# Tuning a nanobody against a bacterial DUF4160 protein

The target is a bacterial DUF4160 domain-containing protein, or possibly one domain of it: MPTLRIDGYKFRFYSSDQLEPQHVHVLRDKNVAKIWLRPVSVQYNRGYRSEELNAILRLTRENQAVLLEAWYGYFSK

The starting binder is a 119-residue nanobody: QVQLVESGGGLVQAGGSLRLSCAASGYSISSATMGWYRQAPGKERELVAGIFLRIGKTYYADSVKGRFTISRDNAKNTVYLQMNSLKPEDTAVYYCAATYYDGTIRVYWGQGTQVTVSS

Modelled complex:
């Protein structure tokens, strides 16, 4: 299960996720967000305040290529 | 020290074609995941095409599949975006980006090239 660390956040993919559209889980402390990658948008947020969630979305958009690469690398056959 | 310089933008009629170039210096593009992003006025920057280093695959956003082709020429250290069947909604500043991993993830951006598609 790959994890990328960007700006103090863990961007993580889970093995159970392969039946869903491309997404990533963004974790810090007890907070987690599930973020779609095509296009980038929030599906689920537990604990992040709106301002921090917006920063996470910006960071996700800026790193979209490497996050999609990780998704396809993890779930490719 | 990594520099990316985009070129090939301009004004084109709908249905036309353009070829964007991204010349890299300072590092080899064969050591990076390369991407073309675009940003239209009032919208967020989005990835439209990519060459994924670690898995050897290309990526295209749904809005450009079948119309845009990304390619690389390692000898020229250059990445291209061939854009065919252009639509007014493709109007944006197009940015080349290179992502390197050497203990941390580092993303380098070009300054962008304007593409304007007139109807």
């Amino acid at each position: 299960m790959p994890t990328l660390r960007i700006d103090g956040y863990k961007f993580r993919f889970y093995s159970s996720d392969q039946l869903e559209p491309q997404h990533v889980h963004v974790l810090r402390d007890k907070n987690v967000a599930k973020i779609w990658l095509r296009p980038v948008s929030v599906q689920y947020n537990r604990g992040y305040r709106s301002e921090e969630l917006n920063a996470i979305l910006r960071l996700t958009r800026e790193n979209q290529a490497v996050l999609l690469e990780a998704w396809y690398g993890y779930f490719s056959k | 020290q990594v520099q990316l310089v985009e070129s090939g933008g301009g004004l084109v009629q709908a249905g036309g074609s353009l070829r964007l170039s991204c010349a890299a210096s300072g590092y080899s593009i064969s050591s990076a995941t390369m991407g073309w992003y675009r940003q239209a006025p009032g919208k967020e920057r989005e990835l439209v095409a990519g060459i994924f280093l670690r898995i050897g695959k290309t990526y295209y956003a749904d809005s450009v599949k079948g119309r845009f082709t990304i390619s690389r020429d390692n000898a020229k250290n250059t990445v291209y975006l061939q854009m065919n069947s252009l639509k007014p909604e493709d109007t944006a500043v197009y940015y080349c980006a290179a992502t390197y991993y050497d203990g941390t993830i580092r993303v380098y951006w070009g300054q962008g090239t304007q593409v304007t598609v007139s109807s």

The site centers on a helical stretch of the target from R61 to G73, flanked by R38 in a loop and L4 to I6 in a strand. The nanobody lays its CDR2 loop over target L68, E69 and Y72, sets framework residues against R61 to A65, and reaches the strand with CDR3. Numbering runs sequentially along each chain and follows no antibody scheme.

Every structure here, and every gain, loss or tie, is a computed estimate with no measurement behind it. In each trial a script changes the incumbent, the best binder so far, and the variant is compared with it.

## CDR2 and its neighbors on the helix

Trial 1 pairs F52->Y with R54->M. Binder F52 lies across target A65, L68, E69 and Y72, while R54 rests against E69 and hydrogen-bonds to it through the backbone. In this variant, predicted recognition of the target is far poorer. The complex cannot be modelled reliably, so there are no new contacts to read. An added hydroxyl may fit badly at 52, or losing a positive charge near E69 may hurt.

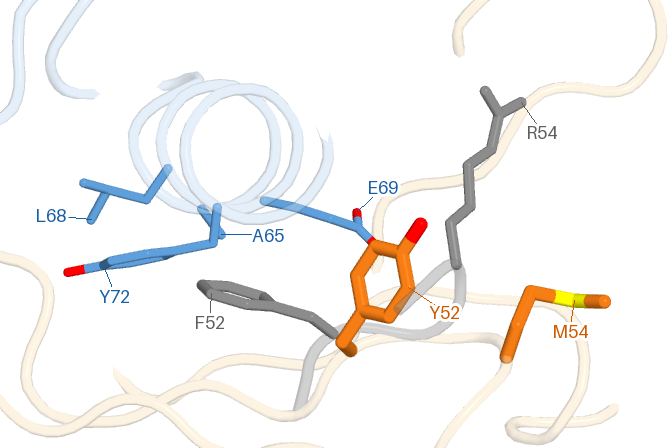
F52->Y and R54->M laid onto the earlier pose near target A65, L68, E69 and Y72, with old side chains in gray, new ones in orange and target residues in blue. In every panel, a dashed line is a polar contact in that particular model; only those that persist from model to model count as bonds in the text.

Trial 2 makes F52->A and I55->R, replacing the same ring and an isoleucine that touches target E69 and Y72. Introduced into the incumbent, the pair produces a large loss in predicted binding. No dependable pose emerges. Both changes remove hydrophobic surface from the helix, a plausible cost, though their shares are unknown.

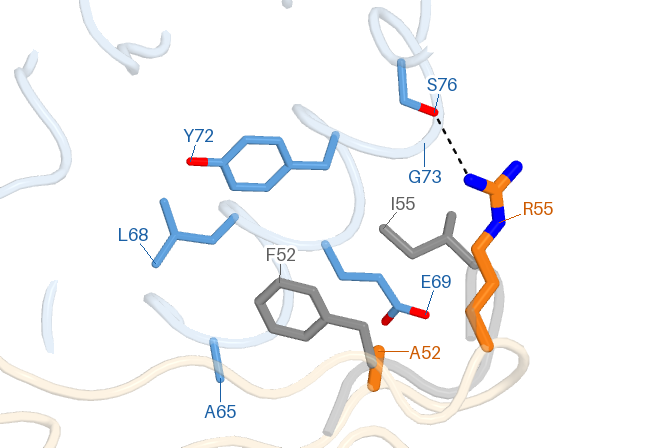
F52->A and I55->R near target A65, L68, E69 and Y72.

Trial 3 combines R54->G, at the residue bonded to target E69, with K57->F, at a lysine that has no lasting contact. The calculations indicate that these changes strongly disfavor complex formation. The binder's placement is again uncertain. Glycine can still donate a backbone hydrogen bond, but it may loosen the loop that presents it.

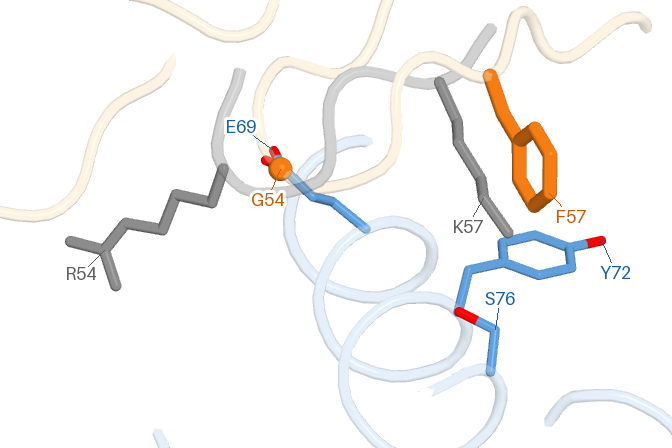
R54->G and K57->F near target E69, Y72 and S76.

Trial 4 tries T33->N and Y59->W. Binder T33, in CDR1, touches and hydrogen-bonds to target E69, while Y59 bonds to target R38 and leans on R38 and L68. Modelled recognition is much poorer, with no trustworthy pose. Tryptophan is bulkier than tyrosine and lacks its hydroxyl, but this pair cannot show whether that matters.

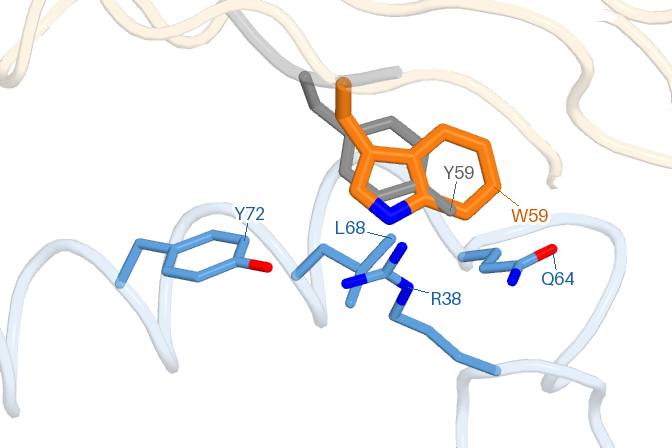
Y59->W beside target R38, Q64, L68 and Y72.

Trial 5 makes T33->N alone, at the threonine bonded to target E69. The single change produces a large loss in computed binding and leaves the pose unresolved, so it could account for trial 4 by itself. Asparagine can also donate hydrogen bonds, which suggests that threonine's short reach and branched shape matter as well as its polarity.

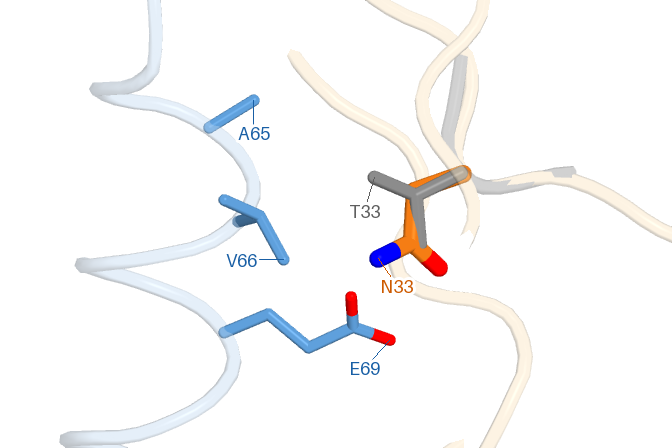
T33->N laid onto the earlier pose near target A65, V66 and E69.

Trial 6 brings together F52->Q, Y59->D and V107->I. The two aromatics cover the helix and target R38, whereas V107, in CDR3, only grazes target E62 and N63. The calculations weigh heavily against this complex and settle on no reliable arrangement. Aspartate might seem a good partner for R38, but trading both rings for polar groups probably sacrifices too much packing.

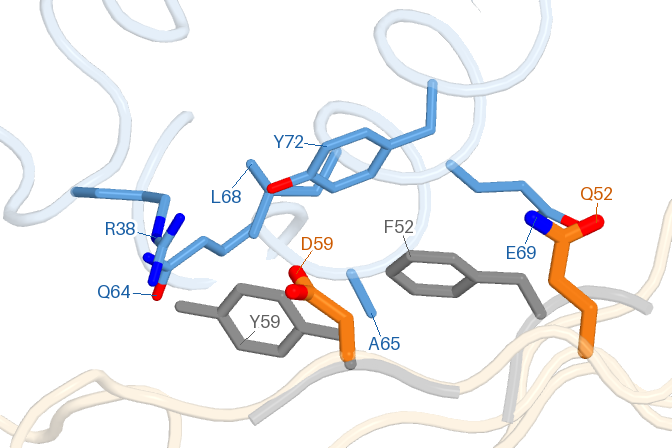
F52->Q and Y59->D laid onto the earlier pose near target R38, L68, E69 and Y72.

Trial 7 makes T33->Y, L53->N and T99->Y. Binder T33 bonds to target E69, as does the backbone of L53, and T99 touches target V66. Predicted recognition is far poorer, and the model cannot place the binder with confidence. Two large rings may crowd spaces that threonines fill, although the change at 53 could also contribute.

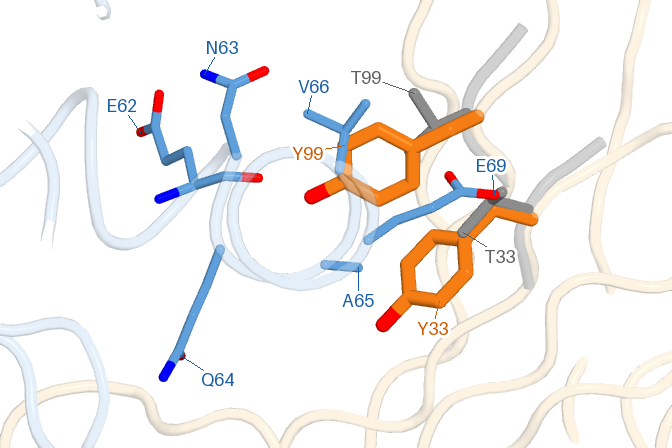
T33->Y and T99->Y laid onto the earlier pose near target A65, V66 and E69.

Trial 8 introduces T33->K and F52->K, at two residues that both touch target E69. Together they produce a steep loss in predicted binding, without a credible pose. Lysine complements glutamate in charge, yet these long, flexible side chains probably replace neither the short hydrogen bond nor the flat ring.

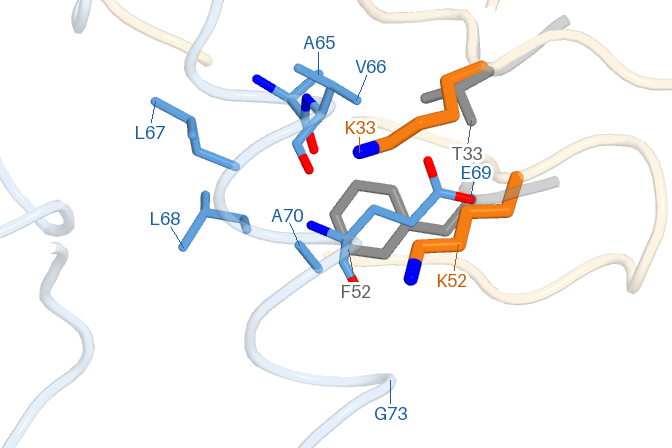
T33->K and F52->K laid onto the earlier pose near target A65, V66, L68 and E69.

Trial 9 combines F52->Y, I55->L and Y59->K, at residues that together cover target A65, L68, E69, Y72 and R38. The calculations indicate that the set strongly disfavors the complex, whose geometry stays uncertain. Lysine at 59 could repel R38. Tyrosine at 52 has now appeared in two large losses, though never alone.

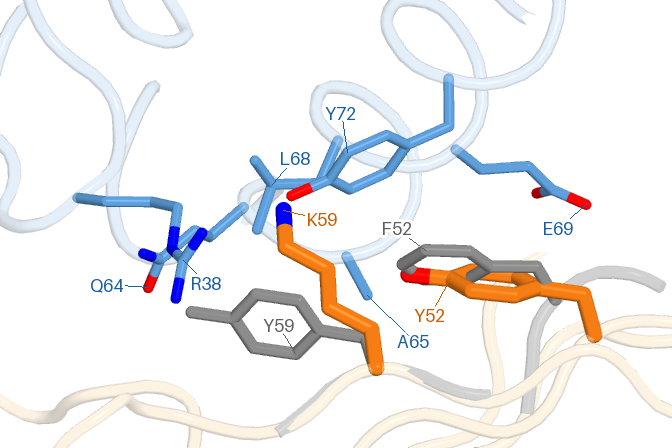
F52->Y and Y59->K laid onto the earlier pose near target R38, L68, E69 and Y72.

Trial 10 makes only F52->M, replacing the ring that spans target A65 to Y72. Modelled recognition is poorer, so the starting design remains the incumbent. M52 still touches L68, E69 and Y72 but not A65, which binder T33 picks up, and binder Y59 loses its hydrogen bond to R38. Hydrophobicity alone seems insufficient here: the broad, rigid ring probably also helps seat its neighbors.

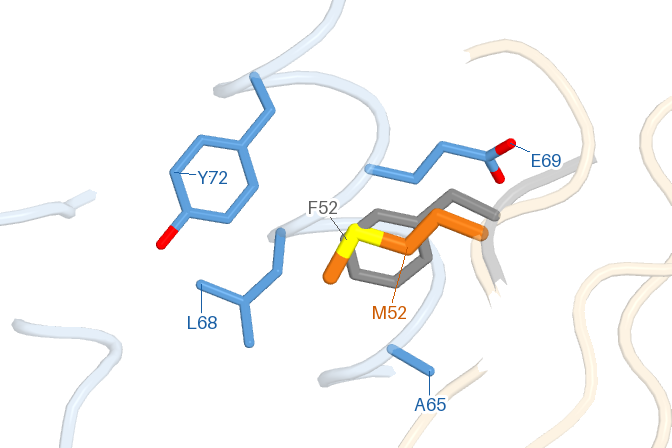
F52->M against target A65, L68, E69 and Y72.

## CDR3, the strand and the edges of the helix

Trial 11 pairs K57->R with I105->V. Binder K57 has no consistent partner, and I105 sits against target L4 and I6. The pair produces a large gain in predicted binding, and both changes enter the incumbent.

R57 now lies against target Y72. V105 gives up L4, keeps I6 and forms a backbone-to-backbone hydrogen bond with target R5. Elsewhere, binder Y101 meets L4, T33 meets A65, and Y37 bonds to the backbone of E62. The smaller valine may let CDR3 approach the strand more closely, while arginine's flat guanidinium suits an aromatic neighbor. Neither change is tested alone, so the credit stays with the pair.

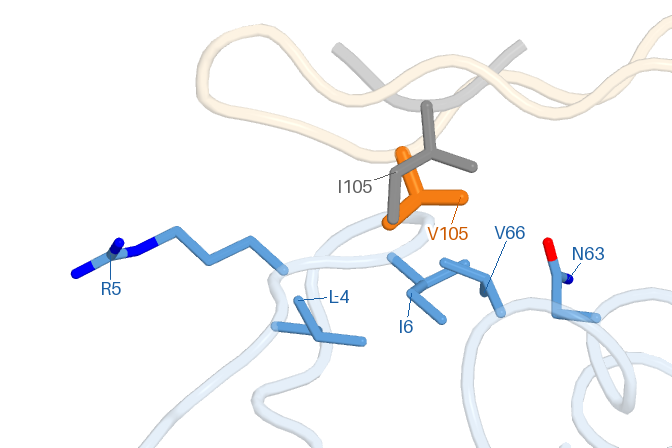
I105->V near target L4, R5 and I6.

Trial 12 makes F52->M, Y59->H and Y101->V. Binder F52 spans the helix, Y59 bonds to target R38 and touches L68 and Y72, and Y101 touches L4. The calculations indicate that this set strongly disfavors complex formation.

The pose shifts. M52 retains only E69, H59 leaves R38 and bonds to E69, and V101 just brushes V66. Binder V105 regains L4, but T33 loses its bond to E69, L47 its bond to Q64, and E44 its contact with R61. Shrinking three aromatics seems to unseat the binder, and the new hydrogen bond does not make up for it.

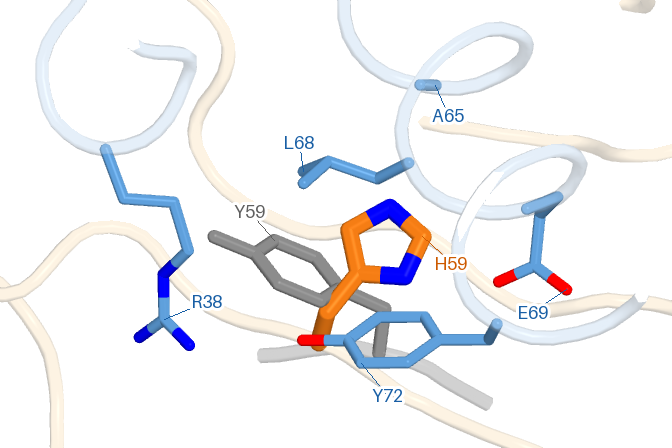
Y59->H near target R38, L68, E69 and Y72.

Trial 13 makes V107->T, at the valine that skims target E62 and N63. Predicted recognition is better, and the change is kept. T107 hydrogen-bonds to N63, and binder Y37 gains a bond to the backbone of target Q64. Threonine has nearly valine's shape, with a hydroxyl in place of a methyl, so it likely satisfies a polar neighbor without needing more room.

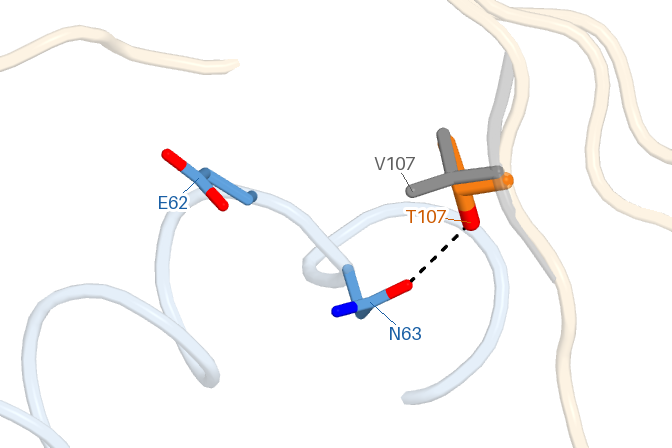
V107->T beside target E62 and N63.

## The loops around E69 and V66

Trial 14 tries L53->H, at a residue that bonds to target E69 through its backbone. It produces essentially no net change in computed binding, and the incumbent stands. H53 keeps that bond, although binder Y37 loses its link to Q64. A contact made by the main chain plausibly leaves some freedom in the side chain.

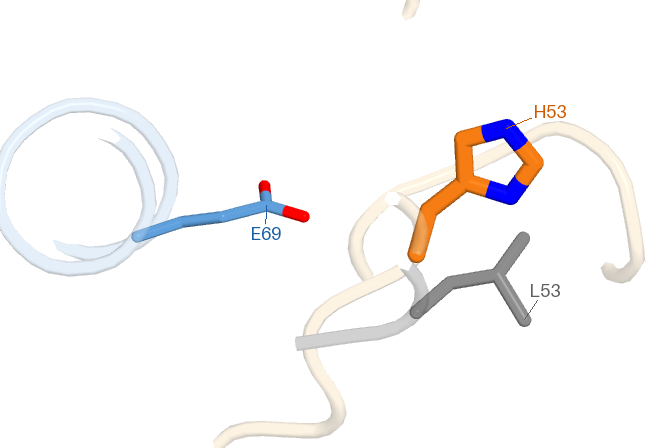
L53->H beside target E69.

Trial 15 combines F52->L, Y101->F and T104->G. Binder F52 covers the helix, Y101 touches target L4, and T104 now hydrogen-bonds to the backbone of target R5. The calculations indicate that these changes disfavor the complex.

L52 misses L68, F101 trades L4 for V66, and G104 has no persistent contact. Binder V105 also loses its backbone bond to R5, and I55 loses touch with G73. Thinner coverage of the helix and a floppier CDR3 could both contribute.

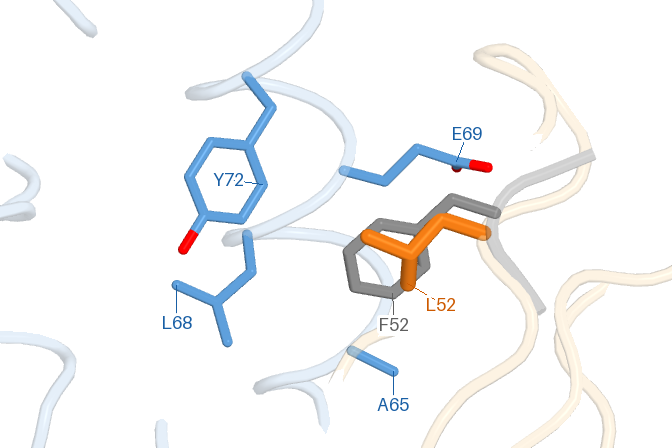
F52->L against target A65, L68, E69 and Y72.

Trial 16 makes R54->H and I55->Y. Binder R54 touches and bonds to target E69, and I55 rests on E69, Y72 and G73. Modelled recognition is poorer. H54 hardly reaches E69, and Y55 has no stable contact. Binder Y37 and L47 lose their bonds to Q64, and F52 leaves A65. The two rings may fit poorly at the tip of CDR2 and lift it off the helix.

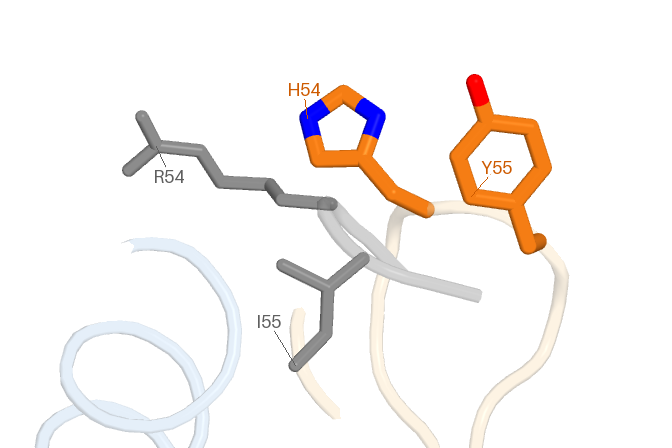
R54->H and I55->Y, with the old binder laid onto the new pose and no target residue close enough to draw.

Trial 17 makes T58->L, T99->S and Y101->R. Binder T58 has no regular partner, T99 touches target V66, and Y101 touches L4. Introduced into the incumbent, they produce a gain in predicted binding, and all three are kept.

R101 touches both L4 and V66, S99 holds on to V66, and L58 stays clear of the target. Binder T104 now rests against R5 instead of bonding to its backbone, and Y37 no longer leans on E62. Arginine's long stem may bridge strand and helix, perhaps with room freed by serine, but no change is isolated. The contacts suggest no role for L58.

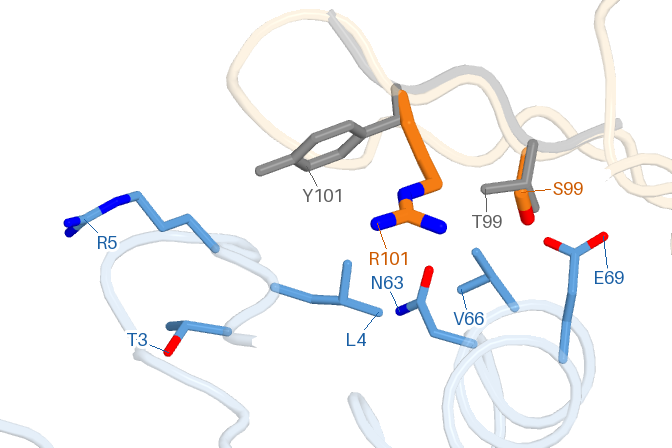
Y101->R and T99->S near target L4, R5, V66 and E69.

## The whole interface

The best design comes from trial 17 and carries K57->R, T58->L, T99->S, Y101->R, I105->V and V107->T. It is predicted to bind far better than the start, with a confidently modelled interface.

Its sequence is: QVQLVESGGGLVQAGGSLRLSCAASGYSISSATMGWYRQAPGKERELVAGIFLRIGRLYYADSVKGRFTISRDNAKNTVYLQMNSLKPEDTAVYYCAASYRDGTVRTYWGQGTQVTVSS

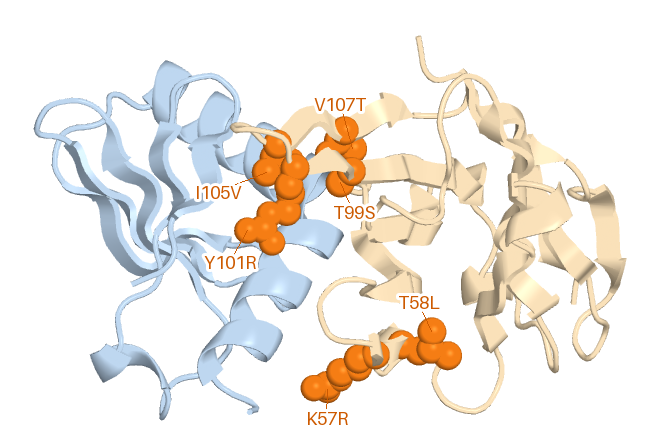
The final complex, with the target in pale blue, the binder in pale orange and side chains that differ from the start as orange spheres.

## What this target wants

The predictions favor keeping the core around target E69: threonine at binder position 33, phenylalanine at 52, and a CDR2 backbone that bonds to the glutamate from 53 and 54. Single changes support T33 and F52 directly, and show that 53 tolerates histidine. The case for keeping R54, I55 and Y59 rests on combined changes. Framework residues Y37, E44, L47, D62 and W109 also contact the target, but are never varied.

The predicted gains lie around that core. They favor a small hydroxyl side chain at 107 for target N63, and arginine at 57 against Y72 together with a compact valine at 105 beside the strand. They also favor a small residue at 99 with a long one at 101 reaching L4 and V66, in a set that includes L58.

The models argue against replacing the ring at 52, enlarging 33, putting rings at both 54 and 55, or trading close packing for a seemingly complementary charge.